The target is a T9SS type A sorting domain-containing protein from Bacteroidota: MKRFLLIISFILLTALTSKGQSNREPSPDAVQRIMKFYPNPATTFIKAEFQKNFNAGYTLQIINFIGKQVYEAKNVNSSTTLDLSSYNRGVYIYQLKDPSGKVIESGKFQVSK

The starting binder is a nanobody: QVQLVESGGGSVQAGGSLRLSCAASGYTISKYPVAWFRQAPGKGDERVAVIRPGGSYTNYADSVKGRFTISQDNAKNTVYLQMNSLKPEDTALYYCASKHEDEGDDGDVNWGQGTQVTVSS

Backbone model:
Amino acid sequence: MKRFLLIISFILLTALTSKGQSNREPSPDAVQRIMKFYPNPATTFIKAEFQKNFNAGYTLQIINFIGKQVYEAKNVNSSTTLDLSSYNRGVYIYQLKDPSGKVIESGKFQVSK
Amino acid sequence: QVQLVESGGGSVQAGGSLRLSCAASGYTISKYPVAWFRQAPGKGDERVAVIRPGGSYTNYADSVKGRFTISQDNAKNTVYLQMNSLKPEDTALYYCASKHEDEGDDGDVNWGQGTQVTVSS
């Protein structure tokens, strides 16, 4: 068990150092996530897709940099394509909430235009 | 030339306090929104707090509301995060982000490199 943690840490460090040459956020963690947002950066659309633990009772909320809500889906689908044509370029934060309203995962994506 | 440098991280026992600083150079940080983010293993990035110019608007993640306070010192070109009643769950790399162009609430941001906070039980 302890040996696996050391190996994972080493791999994560080397992977992060090999990717850093373009417009990107601070170091993404290689931890398995509930949702994947792609492409990132995005231009005209972004797909929000469950990788595990899908539950239609979850709420997906997207806020802009200052915390203004720009999207909300109660009773989520396992995959959703968001039209970004009306979004300004910048950094957006997604929040996945359980039925009690507790944030169970958050992350960020960038809109480039 | 635009740069953000975080400081004030460290190790503290649960229930303790720390104050983080985000010092800006190359522009006037108080003219733009500033946010604190944190990244913990297994949780992805979380926006912890944000402050608008003039300090008239602040917003906090539910996980820190009532315990953390974002503030600014315009004379020092610095934004602070006061963190009280710290919990082991607050252990993360804390980093700040600031806009430096007037594109309203959106637009590109400058990122700091981060300061580690470790809270032991």
């Amino acid at each position: 068990m302890k040996r696996f943690l050391l190996i994972i840490s080493f791999i994560l460090l080397t992977a992060l150092t090999s990717k850093g040459q373009s417009n990107r956020e601070p170091s993404p963690d290689a931890v398995q996530r509930i949702m994947k947002f792609y492409p990132n950066p995005a231009t005209t659309f972004i797909k929000a897709e469950f990788q595990k633990n899908f539950n239609a009772g979850y709420t997906l909320q997207i806020i802009n940099f200052i915390g203004k809500q720009v999207y909300e889906a109660k009773n989520v689908n396992s995959s959703t394509t968001l039209d970004l044509s009306s979004y300004n370029r910048g950094v957006y934060i997604y929040q996945l909430k359980d039925p009690s309203g507790k944030v169970i995962e958050s992350g960020k994506f960038q809109v480039s235009k | 030339q635009v740069q953000l440098v975080e400081s004030g991280g460290g190790s503290v026992q649960a229930g303790g306090s720390l104050r983080l600083s985000c010092a800006a150079s190359g522009y006037t940080i108080s003219k733009y929104p500033v946010a604190w983010f944190r990244q913990a293993p297994g949780k992805g990035d979380e926006r912890v707090a944000v402050i608008r110019p003039g300090g008239s608007y602040t917003n906090y993640a539910d996980s820190v509301k009532g315990r953390f306070t974002i503030s600014q010192d315009n004379a020092k070109n610095t934004v602070y995060l006061q963190m009280n009643s710290l919990k082991p769950e607050d252990t993360a790399l804390y980093y700040c982000a600031s806009k430096h162009e007037d594109e309203g609430d959106d637009g590109d941001v400058n990122w700091g490199q981060g300061t580690q906070v470790t809270v032991s039980s």

The site centres on a target loop carrying the hydrophobic F65 and I66, beside strand residues V91, I93 and K108 and a polar loop with N88 and R89. The nanobody meets it with all three CDRs and part of its framework. Residues belong to the binder unless marked as the target's, and numbering runs sequentially along each chain, not by an antibody scheme.

Every structure and outcome here is a model's prediction, with no laboratory measurement behind it. Each candidate is built on, and compared with, the best design so far, called the reference.

P33 in CDR1 rests against target F65 and I66. Is P33Y predicted to give a stronger binder, a weaker binder or no change?

Result: A weaker binder is predicted. Tyrosine reaches the same residues, but the nanobody shifts and V50 loses target I66. The large ring may crowd this patch.

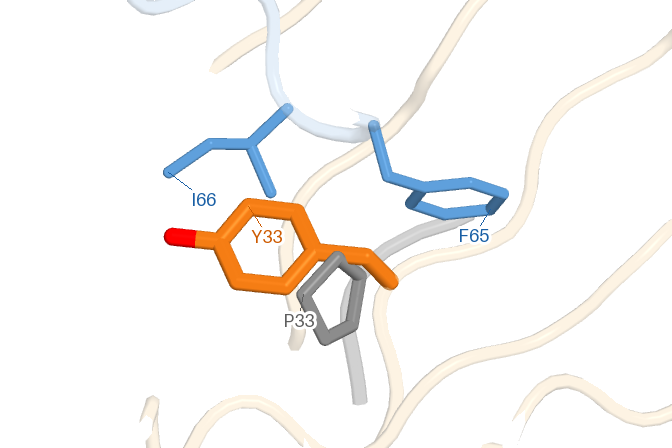
P33Y beside target F65 and I66, with the old side chain gray, the new one orange and target residues blue. Dashes in these pictures mark polar contacts in a single prediction; a bond that most other predictions lack is treated as absent in the text.

D108 in CDR3 forms a salt bridge with target R89. What is the predicted effect of D108L on complex formation?

Result: Complex formation is predicted to be disfavoured. Leucine finds no lasting contact, so the charge pair seems to be lost with nothing in return.

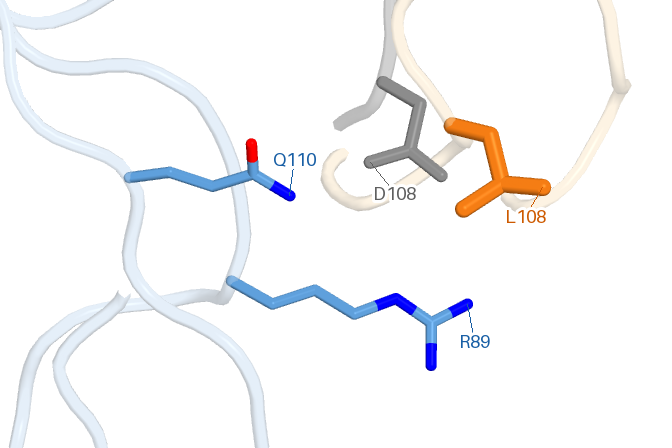
D108L with target R89 and Q110.

Also in CDR3, D106 lies against target N88 and hydrogen-bonds to it. Do D106G and D108T, the latter replacing the partner of target R89, reduce predicted affinity?

Result: Yes, predicted affinity falls sharply. The binder moves, glycine only grazes target R89, and threonine makes no consistent contact. Losing both acidic anchors probably unsettles the loop.

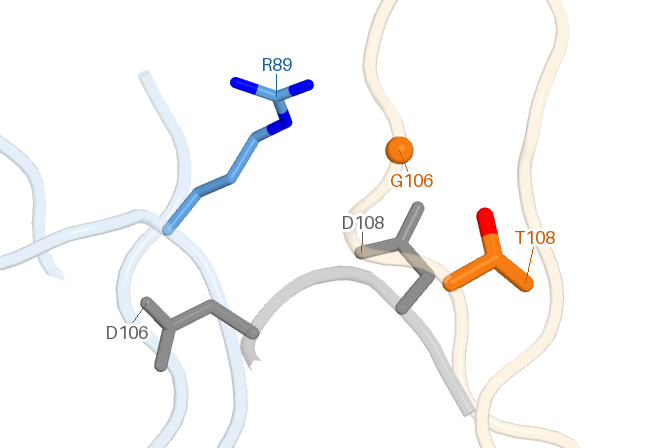
D106G and D108T near target R89, with the old binder overlaid on the new pose.

A35 in CDR1 sits against target F65. Is the A35P variant expected to hold the target more tightly?

Result: Seemingly not; its predicted grip loosens greatly, and the model cannot place it reliably. Proline lacks a backbone NH and may distort the strand that supports the aromatic ring.

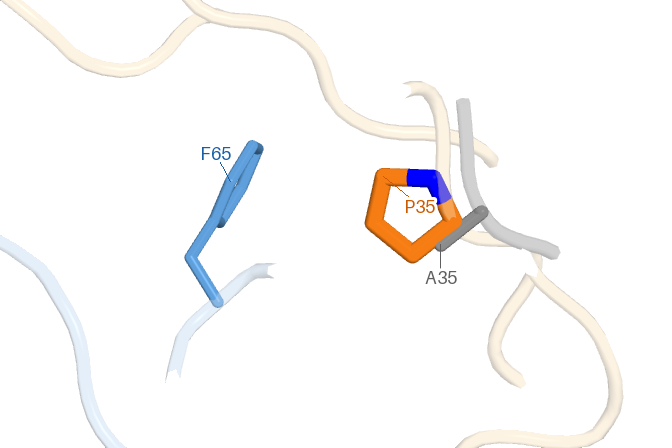
A35P beside target F65.

In CDR2, V50 and Y57 contact target I66, and Y57 also hydrogen-bonds to its backbone. In CDR3, S98 brushes target F65, while V109 meets target F65 and V91. Are V50I, Y57N, S98T and V109H together a predicted help, a hindrance or neither?

Result: A major hindrance to predicted binding, with no dependable pose. Shortening Y57 or putting polar histidine against hydrophobic residues could be responsible, but the effects cannot be separated.

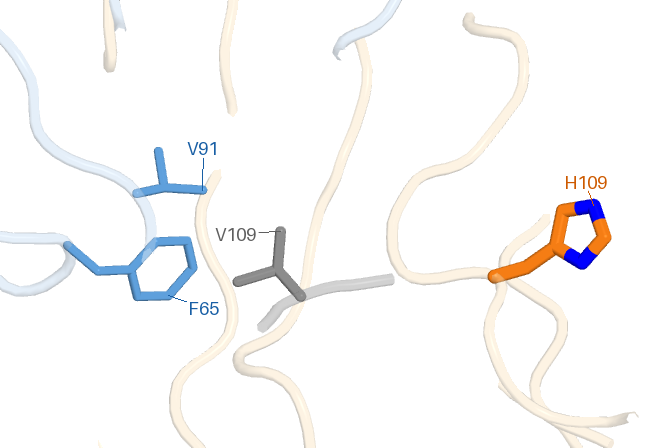
V109H near target F65 and V91, with the variant overlaid on the reference pose.

N59 in CDR2 grazes target I66, and A97 in CDR3 contacts target F65. D106 bonds to target N88, and V109 meets target F65 and V91. Do N59L, A97I, D106Y and V109M predict a stronger binder, a weaker one or no change?

Result: A much weaker binder is predicted, and its placement is uncertain. Extra bulk may overfill the space around target F65, though no single substitution can be blamed.

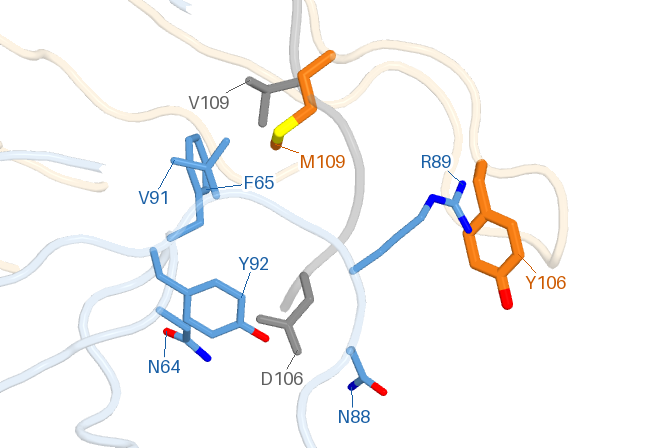
D106Y and V109M near target F65, N88, R89 and V91, with the variant overlaid on the reference pose.

P33 touches target F65 and I66, and R52 in CDR2 touches target I66. In CDR3, K99 lies against target F65 and E103 pairs with target R89. How are P33Q, R52K, K99Q and E103A expected to affect complex formation?

Result: Complex formation is predicted to be favoured, and this candidate becomes the reference. In an adjusted pose, Q33 and K52 keep their predecessors' partners, while A103 trades the salt bridge for contact with target N88. Q99 keeps target F65, adds target G90 and hydrogen-bonds to the backbone of target V91. A neutral amide may suit this partly hydrophobic spot better than a charge, but the credit belongs to the set.

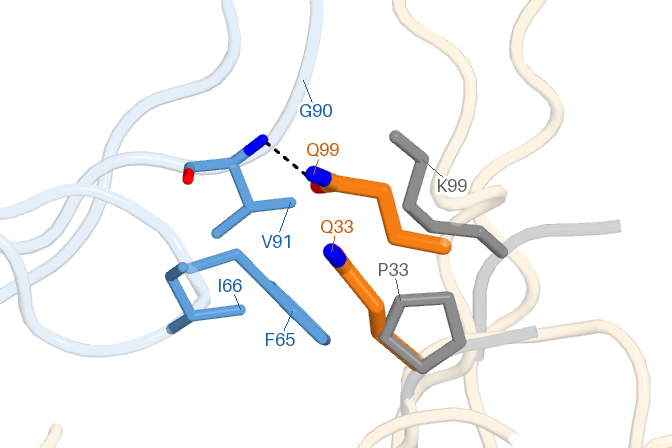
P33Q and K99Q with target F65, I66, G90 and V91, the old binder overlaid on the new pose.

Y57 still holds target I66. In CDR3, A103 touches target N88, the backbone of D105 bonds to target R89, and V109 now meets target V91 and Q110. Do Y57S, A103P, D105N and V109A reduce predicted affinity?

Result: Yes, by a large predicted margin. S57 and N105 lose regular contact, and A109 only skims the target. P103 touches target N88 and R89, with a backbone bond to the latter, and D108 gains a bond to target Q110. These apparently cannot repay the losses.

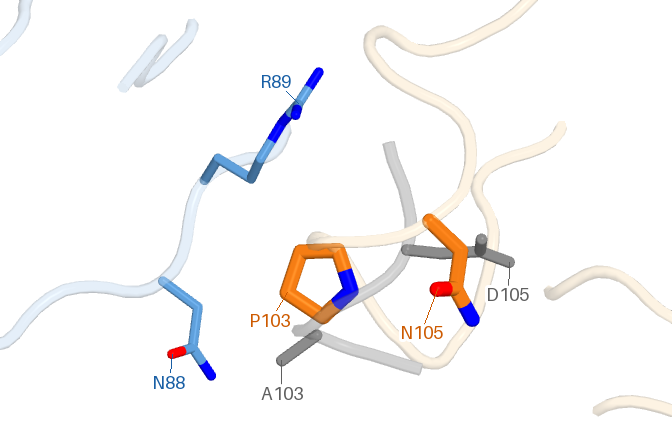
A103P and D105N near target N88 and R89, with the old binder overlaid on the new pose.

D106 and G107 in CDR3 now only brush target R89. Is the variant with D106N and G107V expected to hold on more tightly?

Result: Seemingly not; its predicted grip stays similar, and the reference stands. Valine settles against target R89 while asparagine remains peripheral. The charge at 106 appears dispensable in this setting.

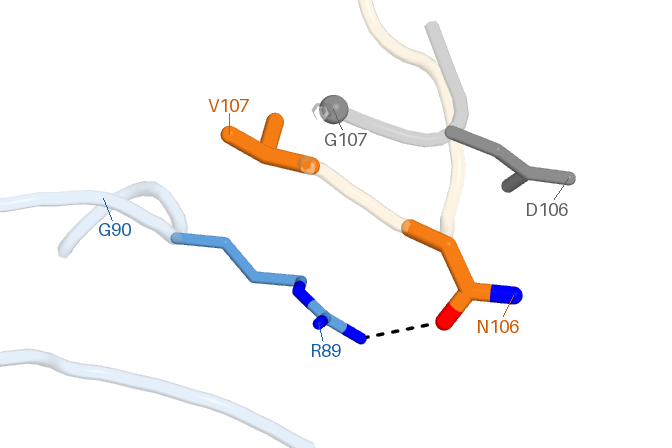
D106N and G107V with target R89 and G90.

A35 supports target F65, and D106 lies at the fringe of target R89. What is your verdict on A35G with D106G: a predicted help, a hindrance or neither?

Result: A hindrance to predicted binding. Both glycines make only glancing contact. In the framework, F37 loses target K108, and R47 loses its bonds to the backbone of target F65 and I66. Removing alanine's methyl may loosen the central fit, although a more flexible CDR3 could contribute.

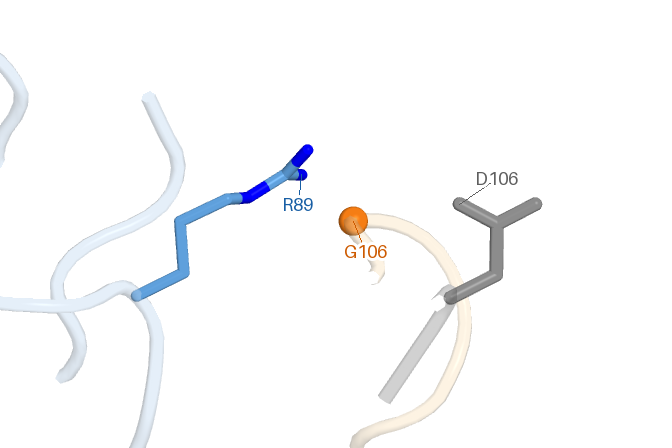
D106G near target R89.

D105 bonds to target R89 through its own backbone. Sort D105E by its prediction: stronger binder, weaker binder or no change.

Result: Essentially no change is predicted, so it is not kept. Glutamate preserves the bond, as expected for a contact made by the main chain.

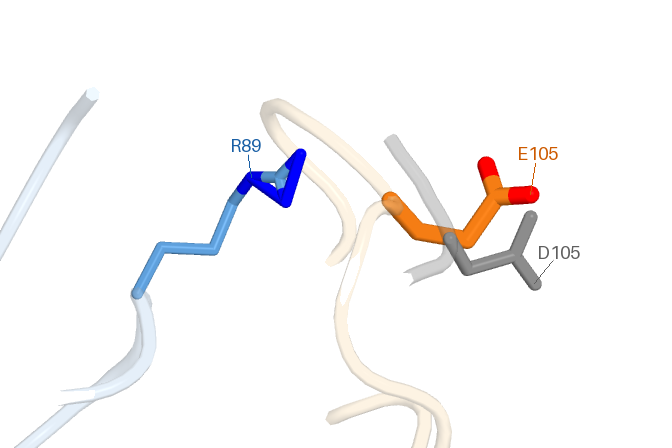
D105E beside target R89.

V50 contacts target F65 and I66, and K52 contacts target I66. Q99 touches target F65 and G90 and bonds to target V91, while D105 bonds to target R89. Predict the effect of V50T, K52W, Q99L and D105Y on complex formation.

Result: Complex formation is predicted to be strongly disfavoured, and no convincing arrangement emerges. Leucine cannot make glutamine's side-chain hydrogen bond, threonine adds polarity to a hydrophobic contact, and the aromatics add bulk. Any of these might matter.

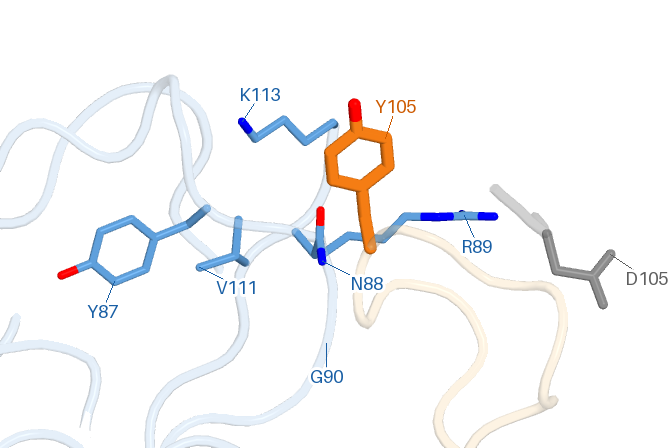
D105Y near target N88, R89 and G90, with the variant overlaid on the reference pose.

V34 in CDR1 grazes target F65, and D108 has no lasting target contact in this reference. Do V34I and D108L reduce predicted affinity?

Result: No, they raise predicted affinity, and both enter the reference. I34 remains marginal, while L108 lies against target R89, plausibly along the hydrocarbon part of its side chain. D108L cost a salt bridge in the starting design, but here there is none to lose. That may explain the reversal, though V34I could also contribute.

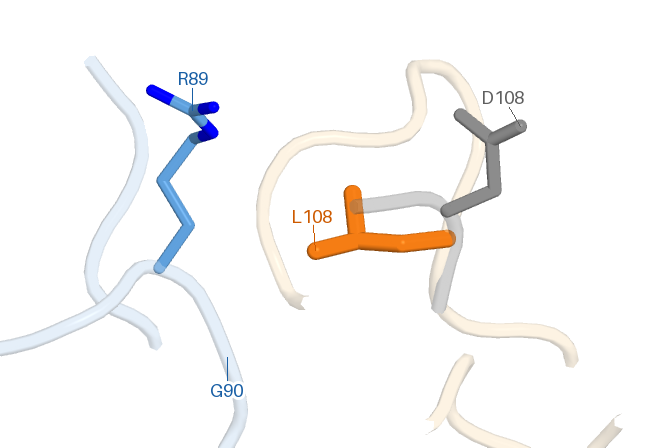
D108L with target R89 and G90.

A35 still lies against target F65. Is the A35S variant expected to hold the target more tightly?

Result: Seemingly not; its predicted grip is far looser, with no trustworthy pose. A hydroxyl may be costly to bury against the ring. Taken with proline and glycine, this suggests a need for alanine's small nonpolar side chain and ordinary backbone.

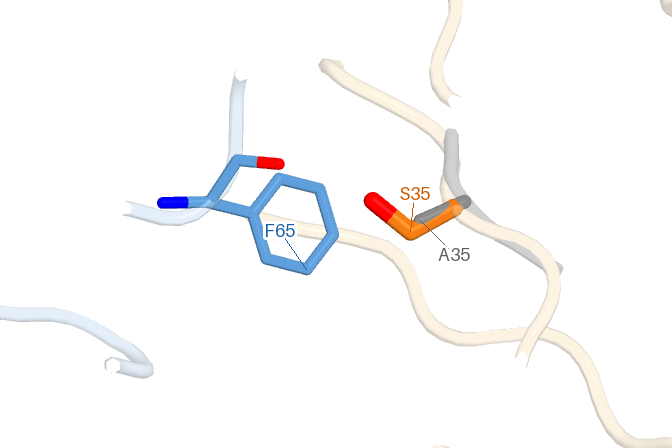
A35S beside target F65, with the variant overlaid on the reference pose.

In the current reference, D105 makes no consistent target contact. Would you call D105Y alone a predicted help, a hindrance or neither?

Result: A help to predicted binding, and it joins the reference. The backbone at 105 again bonds to target R89, and framework Q39 gains a bond to the backbone of target S27. Tyrosine may favour a useful loop shape, though the contacts show no direct role for its ring. Its earlier appearance in a losing group was evidently a poor guide to its effect here.

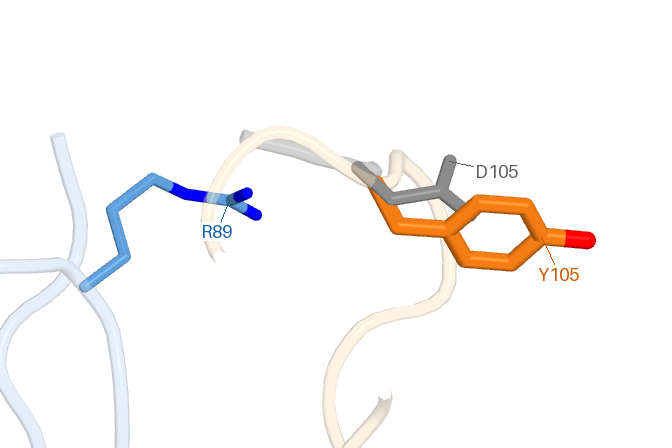
D105Y beside target R89.

G104 in CDR3 just brushes target R89. Does the prediction for G104Q show a stronger binder, a weaker binder or no change?

Result: No real change is predicted, and glycine stays. Glutamine is equally peripheral, so its added atoms probably find little to engage.

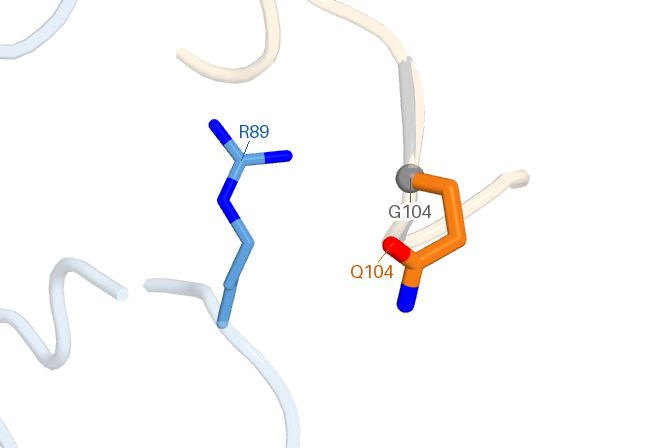
G104Q near target R89, with the old binder overlaid on the new pose.

I34 skims target F65, K52 contacts target I66, A97 contacts target F65, and L108 rests on target R89. What do you expect I34L, K52L, A97F and L108F to do to complex formation?

Result: Complex formation is predicted to be heavily disfavoured. The leucines keep the old contacts, F97 adds target V91, F108 adds target G90, and A103 reaches target R89. However, the binder is displaced: Q33 loses target I66, and F37 loses target F65 and I93. The new rings may wedge the central surfaces apart.

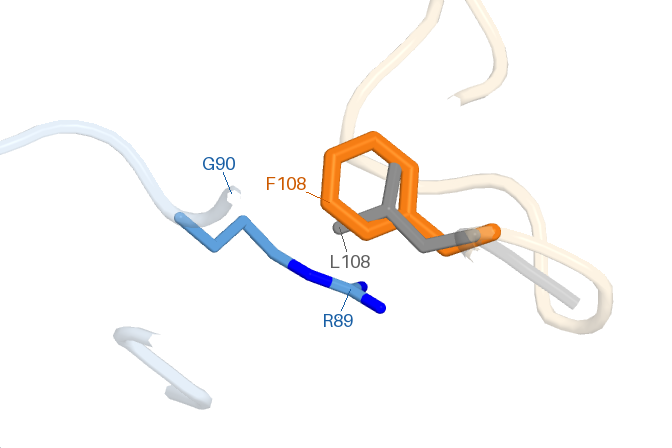
L108F with target R89 and G90, the old binder overlaid on the new pose.

Y57 lies against target I66 and bonds to its backbone, while G104 grazes target R89. Do Y57T and G104I reduce predicted affinity?

Result: Yes, predicted affinity drops steeply. Threonine makes no stable contact, and isoleucine stays peripheral. Framework residues Q39, G42 and W111 also lose target S27, D29 and R24, respectively. Losing tyrosine's reach is the likelier cause, since position 104 accepts glutamine, but branched isoleucine could also strain the loop.

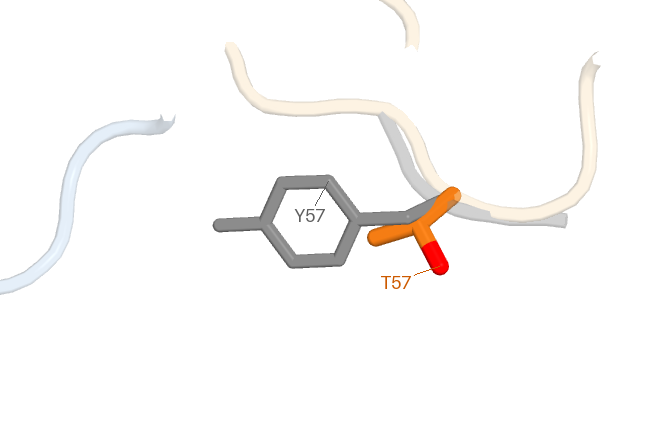
Y57T, with the old binder overlaid on the new pose and no target residue close enough to be drawn.

The best design overall is the reference reached with D105Y alone, carrying P33Q, V34I, R52K, K99Q, E103A, D105Y and D108L. It is predicted to bind far better than the start, with a confidently modelled interface.

Its sequence is: QVQLVESGGGSVQAGGSLRLSCAASGYTISKYQIAWFRQAPGKGDERVAVIKPGGSYTNYADSVKGRFTISQDNAKNTVYLQMNSLKPEDTALYYCASQHEDAGYDGLVNWGQGTQVTVSS

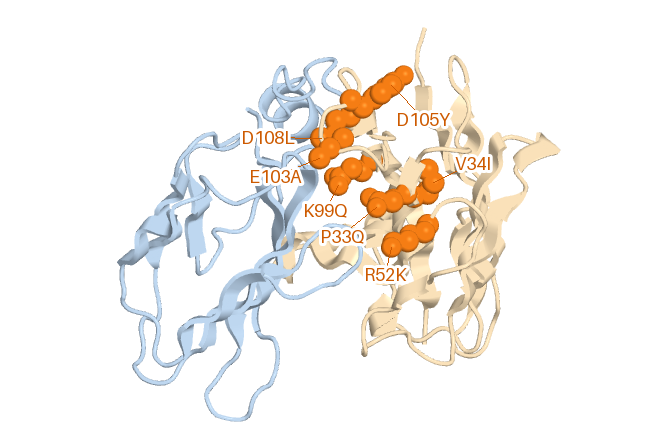
The final complex, with the target pale blue, the binder pale orange and the side chains that differ from the start as orange spheres.

The predictions favour a close fit around target F65 and I66, made by Q33, A35, F37, V50, K52, Y57 and A97. Position 35 does best as alanine, and the evidence from grouped substitutions points to a small residue at 97 and valine at 50 and 109. At 57, tyrosine offers both packing and a hydrogen bond, and every candidate that shortens it fares much worse, though always alongside other changes.

Along target N88 to V91, the favoured CDR3 combines a neutral hydrogen-bonding Q99, backbone bonds from A103 and Y105, and nonpolar contact from L108. An acid facing target R89 appears useful only when the pose lets it pair. Positions 104, 106 and 107 tolerate some change without gain.

The framework completes the modelled interface through residues that were never varied. D45 forms salt bridges with target R33 and K108, R47 bonds to the backbone of target F65, and Y95 and W111 lie against target K108. Q39, G42, L93 and Q113 engage the target loop from R24 to D29.

The predictions argue against large rings at 33 or 97, a hydroxyl or proline at 35, and extra contacts at the edge that come at the expense of the fit around target F65 and I66.